Side-chain swaps in a nanobody designed against a SpoVT-AbrB domain protein

The target is a SpoVT-AbrB domain-containing protein from Fictibacillus.

Target sequence: MKIEINKKYCNEKGYFYLPAVWREEFSLQSGQAVQFLVDGENIMISKNQNKPKKRIIGKRGMLTIPHHIRMKLNHKLYRIFILQMEEKILLTPIL

Starting nanobody, numbered sequentially along the chain: EVQLVESGGGVVQPGGSLRLSCVASRIDVSDLFIAWYRQTPGNQRDWLATIYPDDGTNYADSVKGRFTVSRDNAKNTVYLQMNSLRPEDTALYYCRDFVRNYWGQGTLVTVSS

Here is the predicted structure of the unmutated complex.
Amino acid sequence: MKIEINKKYCNEKGYFYLPAVWREEFSLQSGQAVQFLVDGENIMISKNQNKPKKRIIGKRGMLTIPHHIRMKLNHKLYRIFILQMEEKILLTPIL
Amino acid sequence: EVQLVESGGGVVQPGGSLRLSCVASRIDVSDLFIAWYRQTPGNQRDWLATIYPDDGTNYADSVKGRFTVSRDNAKNTVYLQMNSLRPEDTALYYCRDFVRNYWGQGTLVTVSS
């Protein structure tokens, strides 16, 4: 099951807020580490397991996109999907 | 588990066209995020195009304007229409469910006079 969040990710800002319901669902509280995988223009975000720490979820669920990823992106705005069964967050470009 | 099977590869002359198919099983293609890749003899797998569940599409610059990805939900199939083919398009072509990381087995395209 996938759910699109009404808000968009703006690459000029470099961050977005993950709603509390999904932070609870995925056990992604403040201080938890996440990892980013880039595939084409898509950004997959998941809980960081036994890997080097990449990014930590900030207060109120702020997720900051790493600069090296932002530099590779060709679009301003991205849709945010919650992939409930996979426990992942997906950013896809608005075309 | 999701299964993806590519077909439609073959030998074609420069300037020709081919349509590749990616048939999904065990899940509706309407729920999938499908991308096409190709692998050249140099062992680098290159992203080409993505189709999203809402039929939005995105393309790599190298194929934009020549390749078109589409979906037929009734046939549970994603297509890659390749036009104006060039010798450098010779590669093994893959489709992938990039959310679940399932790959097809690939279909070979050879562009040669």

Every structure and outcome here is a computed prediction, with no laboratory measurement behind it.

1. Swapping F33L in CDR1 and F98L in CDR3 is predicted to destabilize the complex relative to the starting design, the first baseline. The binder's F33 lies against target K2, F81, L90 and T92, and its F98 against target N42 and L90. With both leucines, no reliable binding mode emerges. Lost aromatic surface may be responsible, but neither swap can be singled out.

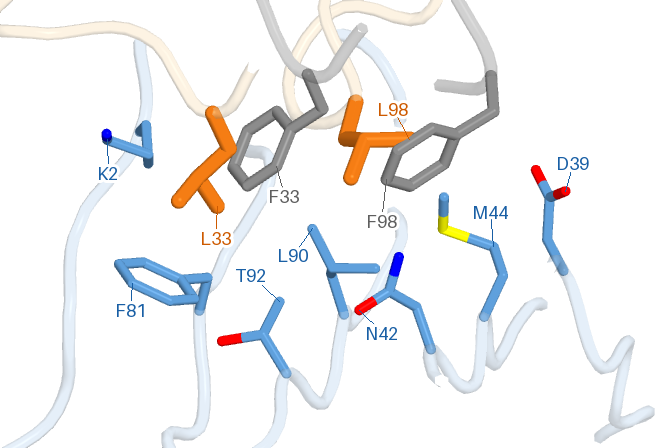
F33L and F98L beside target K2, N42, F81, L90 and T92, with old side chains gray, new ones orange and target residues blue. These views use one predicted model apiece and draw its polar contacts as dashes; the description keeps to bonds found in a majority of the models.

2. The variant combining F33M with T50S in CDR2 ranks lower. Flexible methionine replaces the well-packed ring, serine trims a threonine that only grazes target N42, and the nanobody's placement becomes uncertain. Both variants lacking F33 fare poorly, which suggests, without isolating it, that the ring matters.

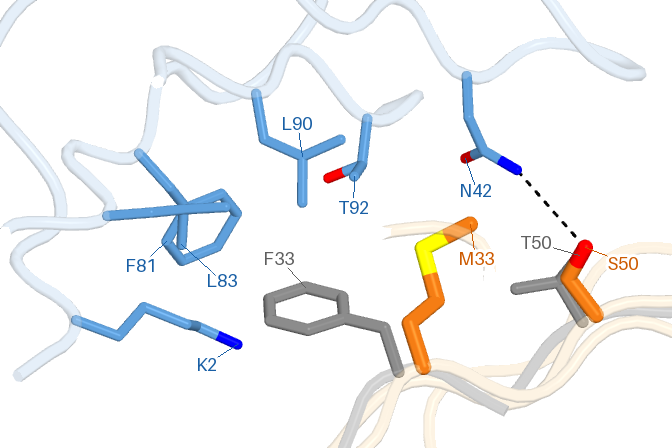
F33M and T50S with target K2, N42, F81, L90 and T92.

3. With Y52F in CDR2 and F98G, the modelled interface deteriorates. The binder's Y52 hydrogen-bonds to target N42 and rests against N42, T92, P93 and L95. The variant loses both that hydroxyl and the entire side chain at 98, and cannot be placed confidently. Either loss could contribute.

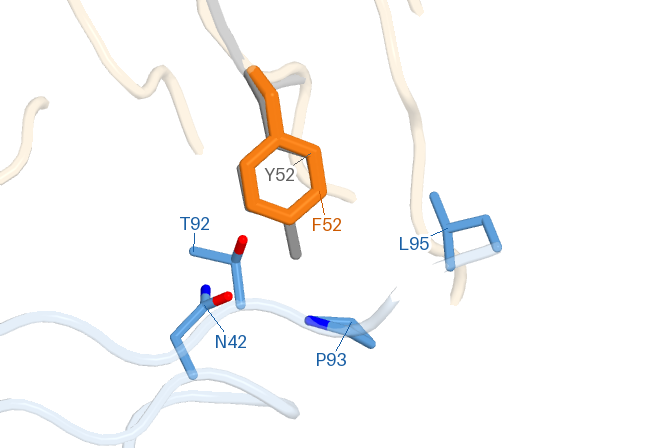
Y52F, overlaid on the earlier design's pose, with target N42, T92, P93 and L95.

4. F98Y alone is expected to hurt. It adds only a hydroxyl to the ring that meets target N42 and L90, yet leaves the binding geometry unresolved. The site may have little room for a longer, more polar aromatic.

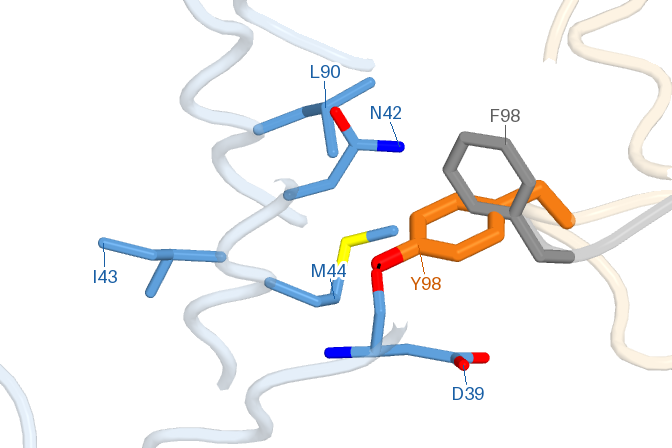
F98Y with target D39, N42, M44 and L90.

5. Together, L32D in CDR1 and T57A in CDR2 are predicted to stabilize the complex, and they enter the baseline. Before and after, position 32 has no stable target contact and position 57 merely brushes target L95. The gains lie elsewhere: binder D31 forms a salt bridge with target K2, and binder F98 reaches target D39 and M44. The swaps may therefore act indirectly, through loop positioning.

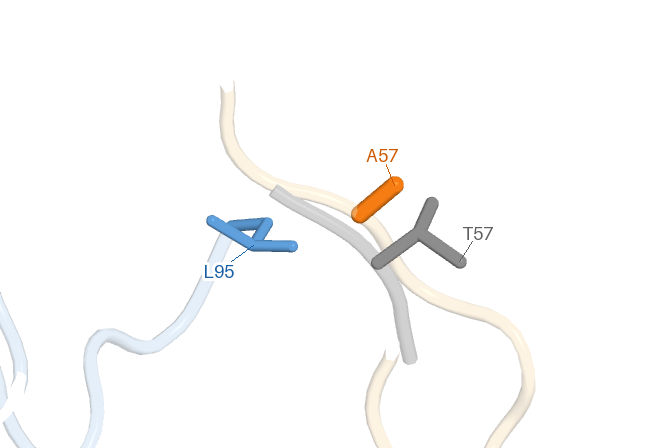
T57A beside target L95.

6. The CDR2 pair G56V and N58D ranks far lower. In the baseline, binder G56 skims target L95, while N58 leans on it and hydrogen-bonds to target E41. The variant has no dependable pose. Aspartate could repel E41, and valine could strain a turn suited to glycine.

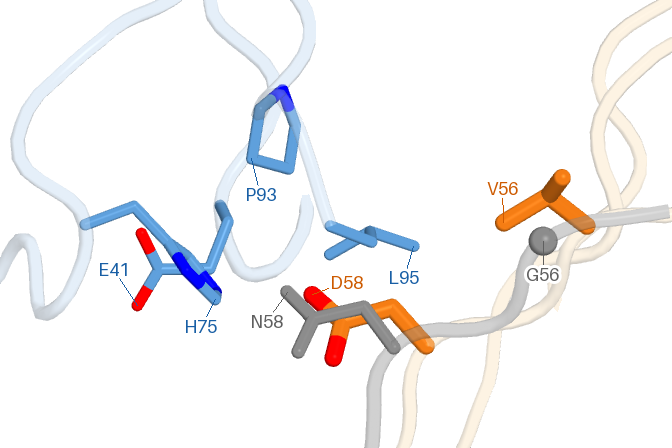
G56V and N58D with target E41, H75, P93 and L95.

7. On its own, Y52F is expected to reduce affinity. Phenylalanine retains the ring but cannot hydrogen-bond to target N42, and the nanobody no longer settles into a clear position. This points to a role for the hydroxyl.

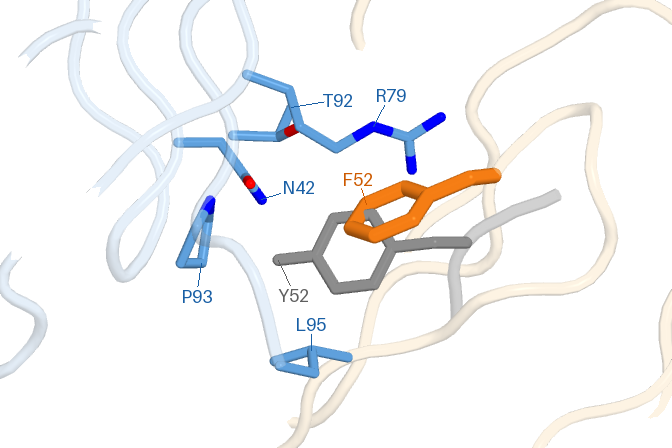
Y52F with target N42, R79, T92, P93 and L95.

8. With F98I, the modelled interface improves, and the swap is carried forward. Phenylalanine touches target L37, D39, N42, M44 and L90, whereas isoleucine keeps only D39, so the contacts do not explain the gain. A compact, β-branched side chain may suit the loop better. The earlier leucine and glycine came with other swaps and offer no clean comparison.

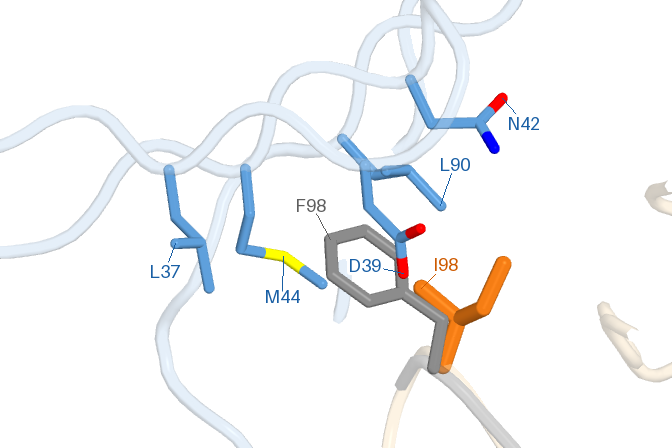
F98I with target L37, D39, N42, M44 and L90.

9. Combining D31S and D54N is predicted to destabilize the complex severely. Binder D31 and D54 form salt bridges with target K2 and R79, respectively. Serine holds K2 only through a backbone hydrogen bond, and asparagine hardly reaches R79. Binder D32 takes over the pairing with K2, but apparently cannot make up for the lost charges.

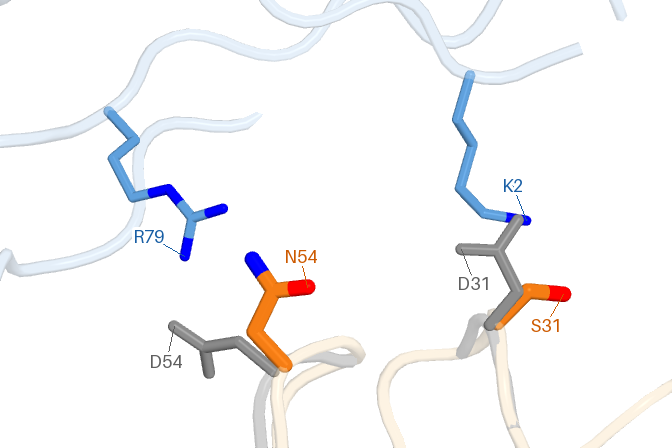
D31S and D54N with target K2 and R79.

10. R96K in CDR3 is expected to enhance affinity and joins the baseline. Lysine preserves arginine's salt bridge to target D39, while target E41 picks up packing from the binder's framework W47 and a hydrogen bond from its N58. The slimmer cation may let this neighbouring surface fit more closely.

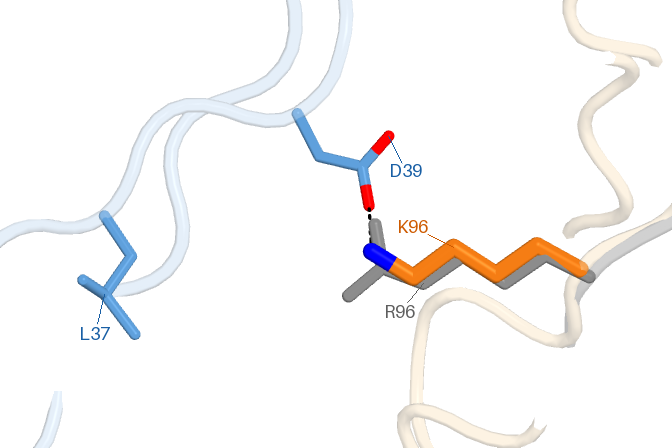
R96K with target L37 and D39.

11. A variant carrying D31L and K96R ranks lower. Leucine exchanges the salt bridge to target K2 for a backbone hydrogen bond. Arginine still pairs with target D39, but binder W47 and N58 lose their hold on target E41. Undoing the previous swap plausibly contributes, leaving the share of D31L unclear.

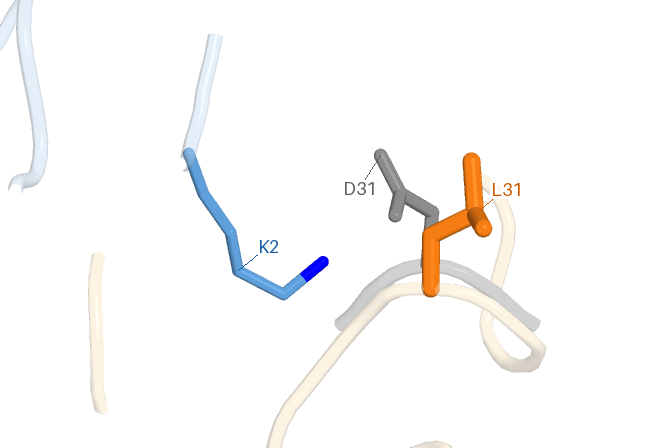
D31L beside target K2.

12. V29I in CDR1 and G56S in CDR2 are jointly expected to help, and the baseline adopts both. Neither position engages the target steadily before or after, and binder D31 even loses its salt bridge to target K2. The contacts leave this gain unexplained, though they suggest that this bridge is dispensable.

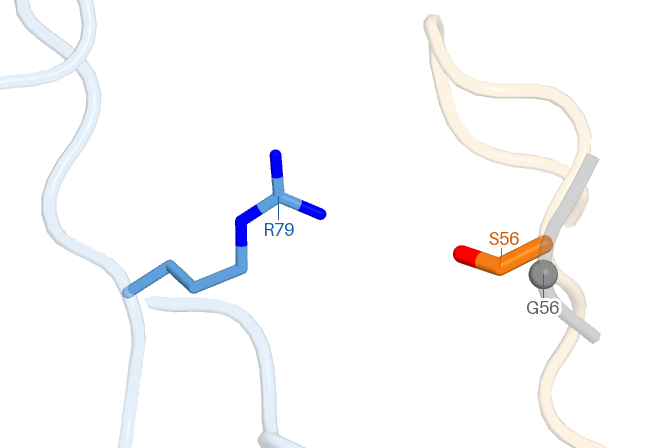
G56S with target R79.

13. After T50I and A57D, the modelled interface deteriorates sharply. Binder T50 and A57 make only glancing contact with target N42 and L95, respectively, yet the variant cannot be positioned reliably. Extra bulk near N42 or a charge beside hydrophobic L95 could be the cause.

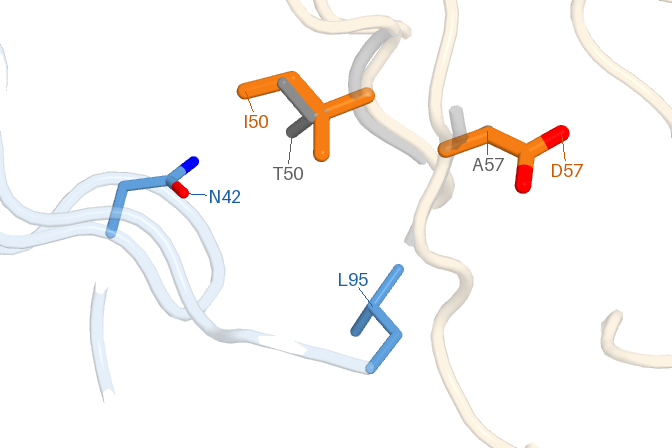
T50I and A57D, overlaid on the earlier design's pose, with target N42 and L95.

14. The CDR1 swaps S30R and D31Y are expected to reduce affinity. Position 30 loses its faint contact with target K2, and position 31 goes from a backbone hydrogen bond with that lysine to a light touch. Binder P53 also parts from K2, suggesting that the larger side chains disturb the fit around it.

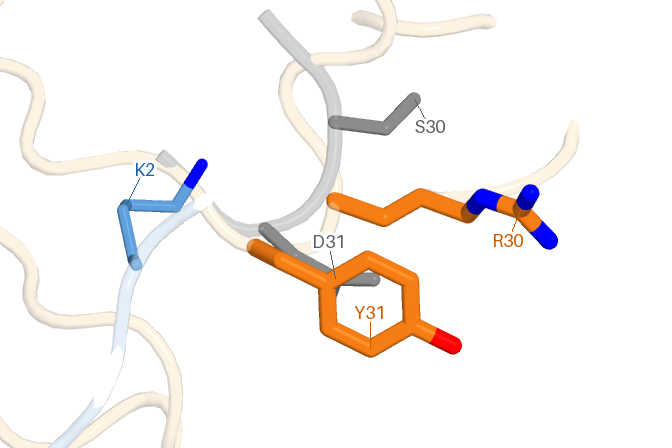
S30R and D31Y with target K2.

15. D28G in CDR1 leaves the ranking essentially unchanged and is not retained. Neither aspartate nor glycine makes a lasting target contact, consistent with a position outside the interface.

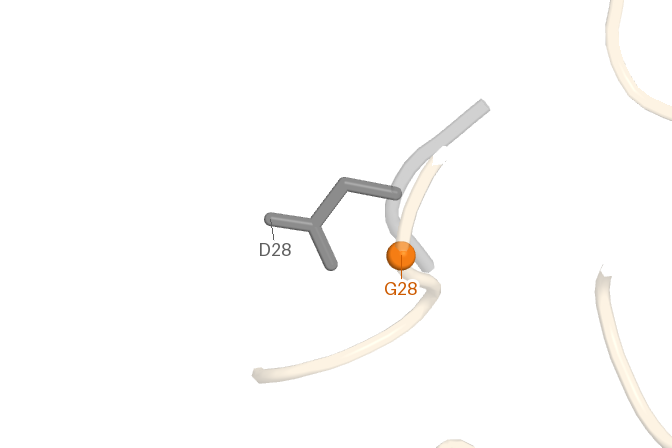
D28G, with no target residue near enough to draw.

16. Pairing Y52F with D54H is predicted to destabilize the complex greatly. The swaps remove the hydroxyl that bonds to target N42 and the carboxylate that pairs with target R79, and no convincing arrangement remains. Since Y52F is already unfavorable alone, the cost of histidine is uncertain.

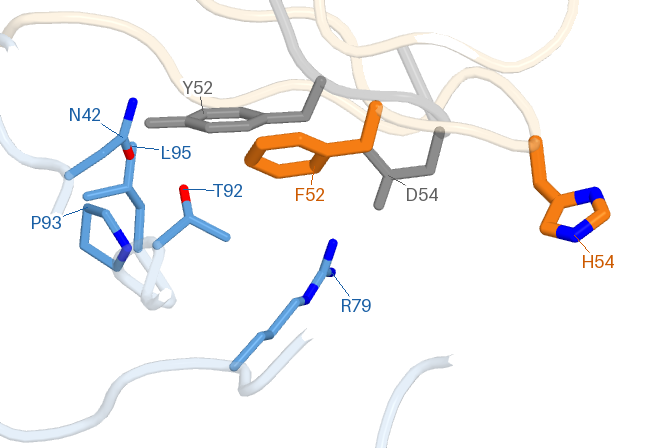
Y52F and D54H with target N42, R79 and T92.

17. The Y52H variant ranks far lower. Histidine keeps the packing against target T92 and adds a hydrogen bond to it, but gives up target N42. Binder D31 and P53 also lose their contacts with target K2, and binder N58 its packing on target L95. The shorter ring appears unable to span the site as tyrosine does.

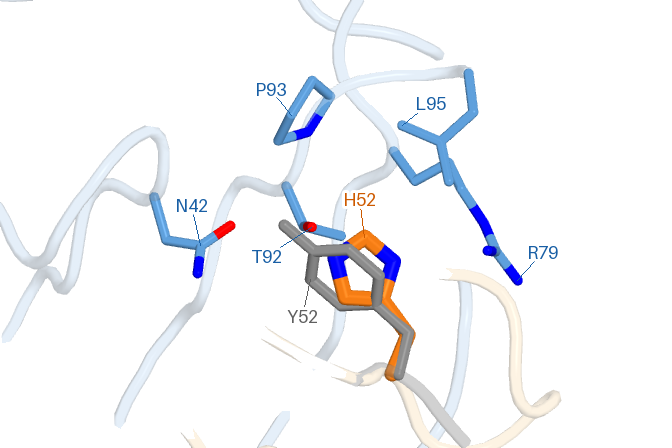
Y52H with target N42, T92 and L95.

18. Applied alone to the current baseline, Y52F is expected to hurt badly. Tyrosine here rests on target N42 and T92 and hydrogen-bonds to N42; without its hydroxyl, the binding mode is again uncertain. The swaps adopted in the meantime do not seem to relieve the need for this group.

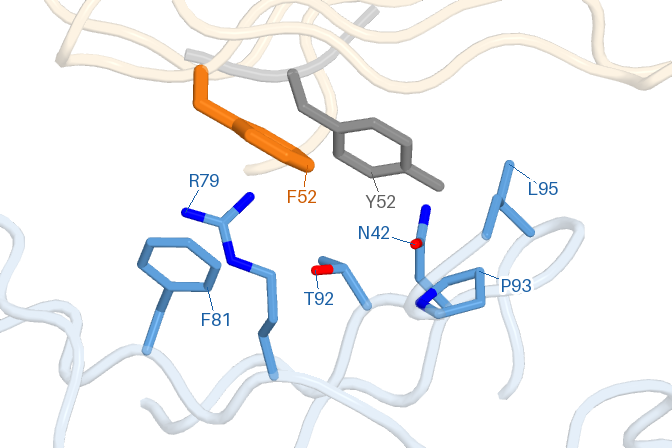
Y52F with target N42, R79, F81 and T92.

The best design overall is variant 12, which carries V29I, L32D, G56S, T57A, R96K and F98I. It ranks far higher than the start, and its interface is predicted with moderate confidence.

Final sequence: EVQLVESGGGVVQPGGSLRLSCVASRIDISDDFIAWYRQTPGNQRDWLATIYPDDSANYADSVKGRFTVSRDNAKNTVYLQMNSLRPEDTALYYCKDIVRNYWGQGTLVTVSS

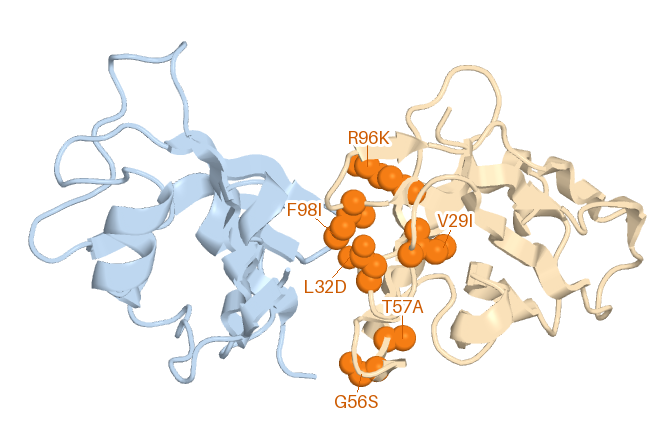
The whole final complex, with the target pale blue, the binder pale orange and side chains that differ from the start as orange spheres.

Against this target, the predictions most clearly favor tyrosine at binder position 52, with its ring on target T92 and its hydroxyl available to target N42. They prefer lysine to arginine at 96, opposite target D39, and isoleucine to phenylalanine or tyrosine at 98. Evidence from paired swaps also supports keeping binder F33 against target F81 and L90, acidic D54 opposite target R79, and the neutral hydrogen-bond donor N58 beside target E41.

The binder's Y37, W47, P53 and V99 also carry the modelled interface, though no variant tests them. Y37 hydrogen-bonds to target D39, W47 covers target G40 and E41, P53 meets target K2, and V99 lies against target L83 and E86. At 31, a backbone hydrogen bond to target K2 appears sufficient.

The predictions argue against phenylalanine or histidine at 52. Less certainly, because these swaps come in pairs, they also disfavor removing the ring at 33, neutralizing 54, placing acids at 57 or 58, and adding bulky side chains at 30, 31, 50 or 56.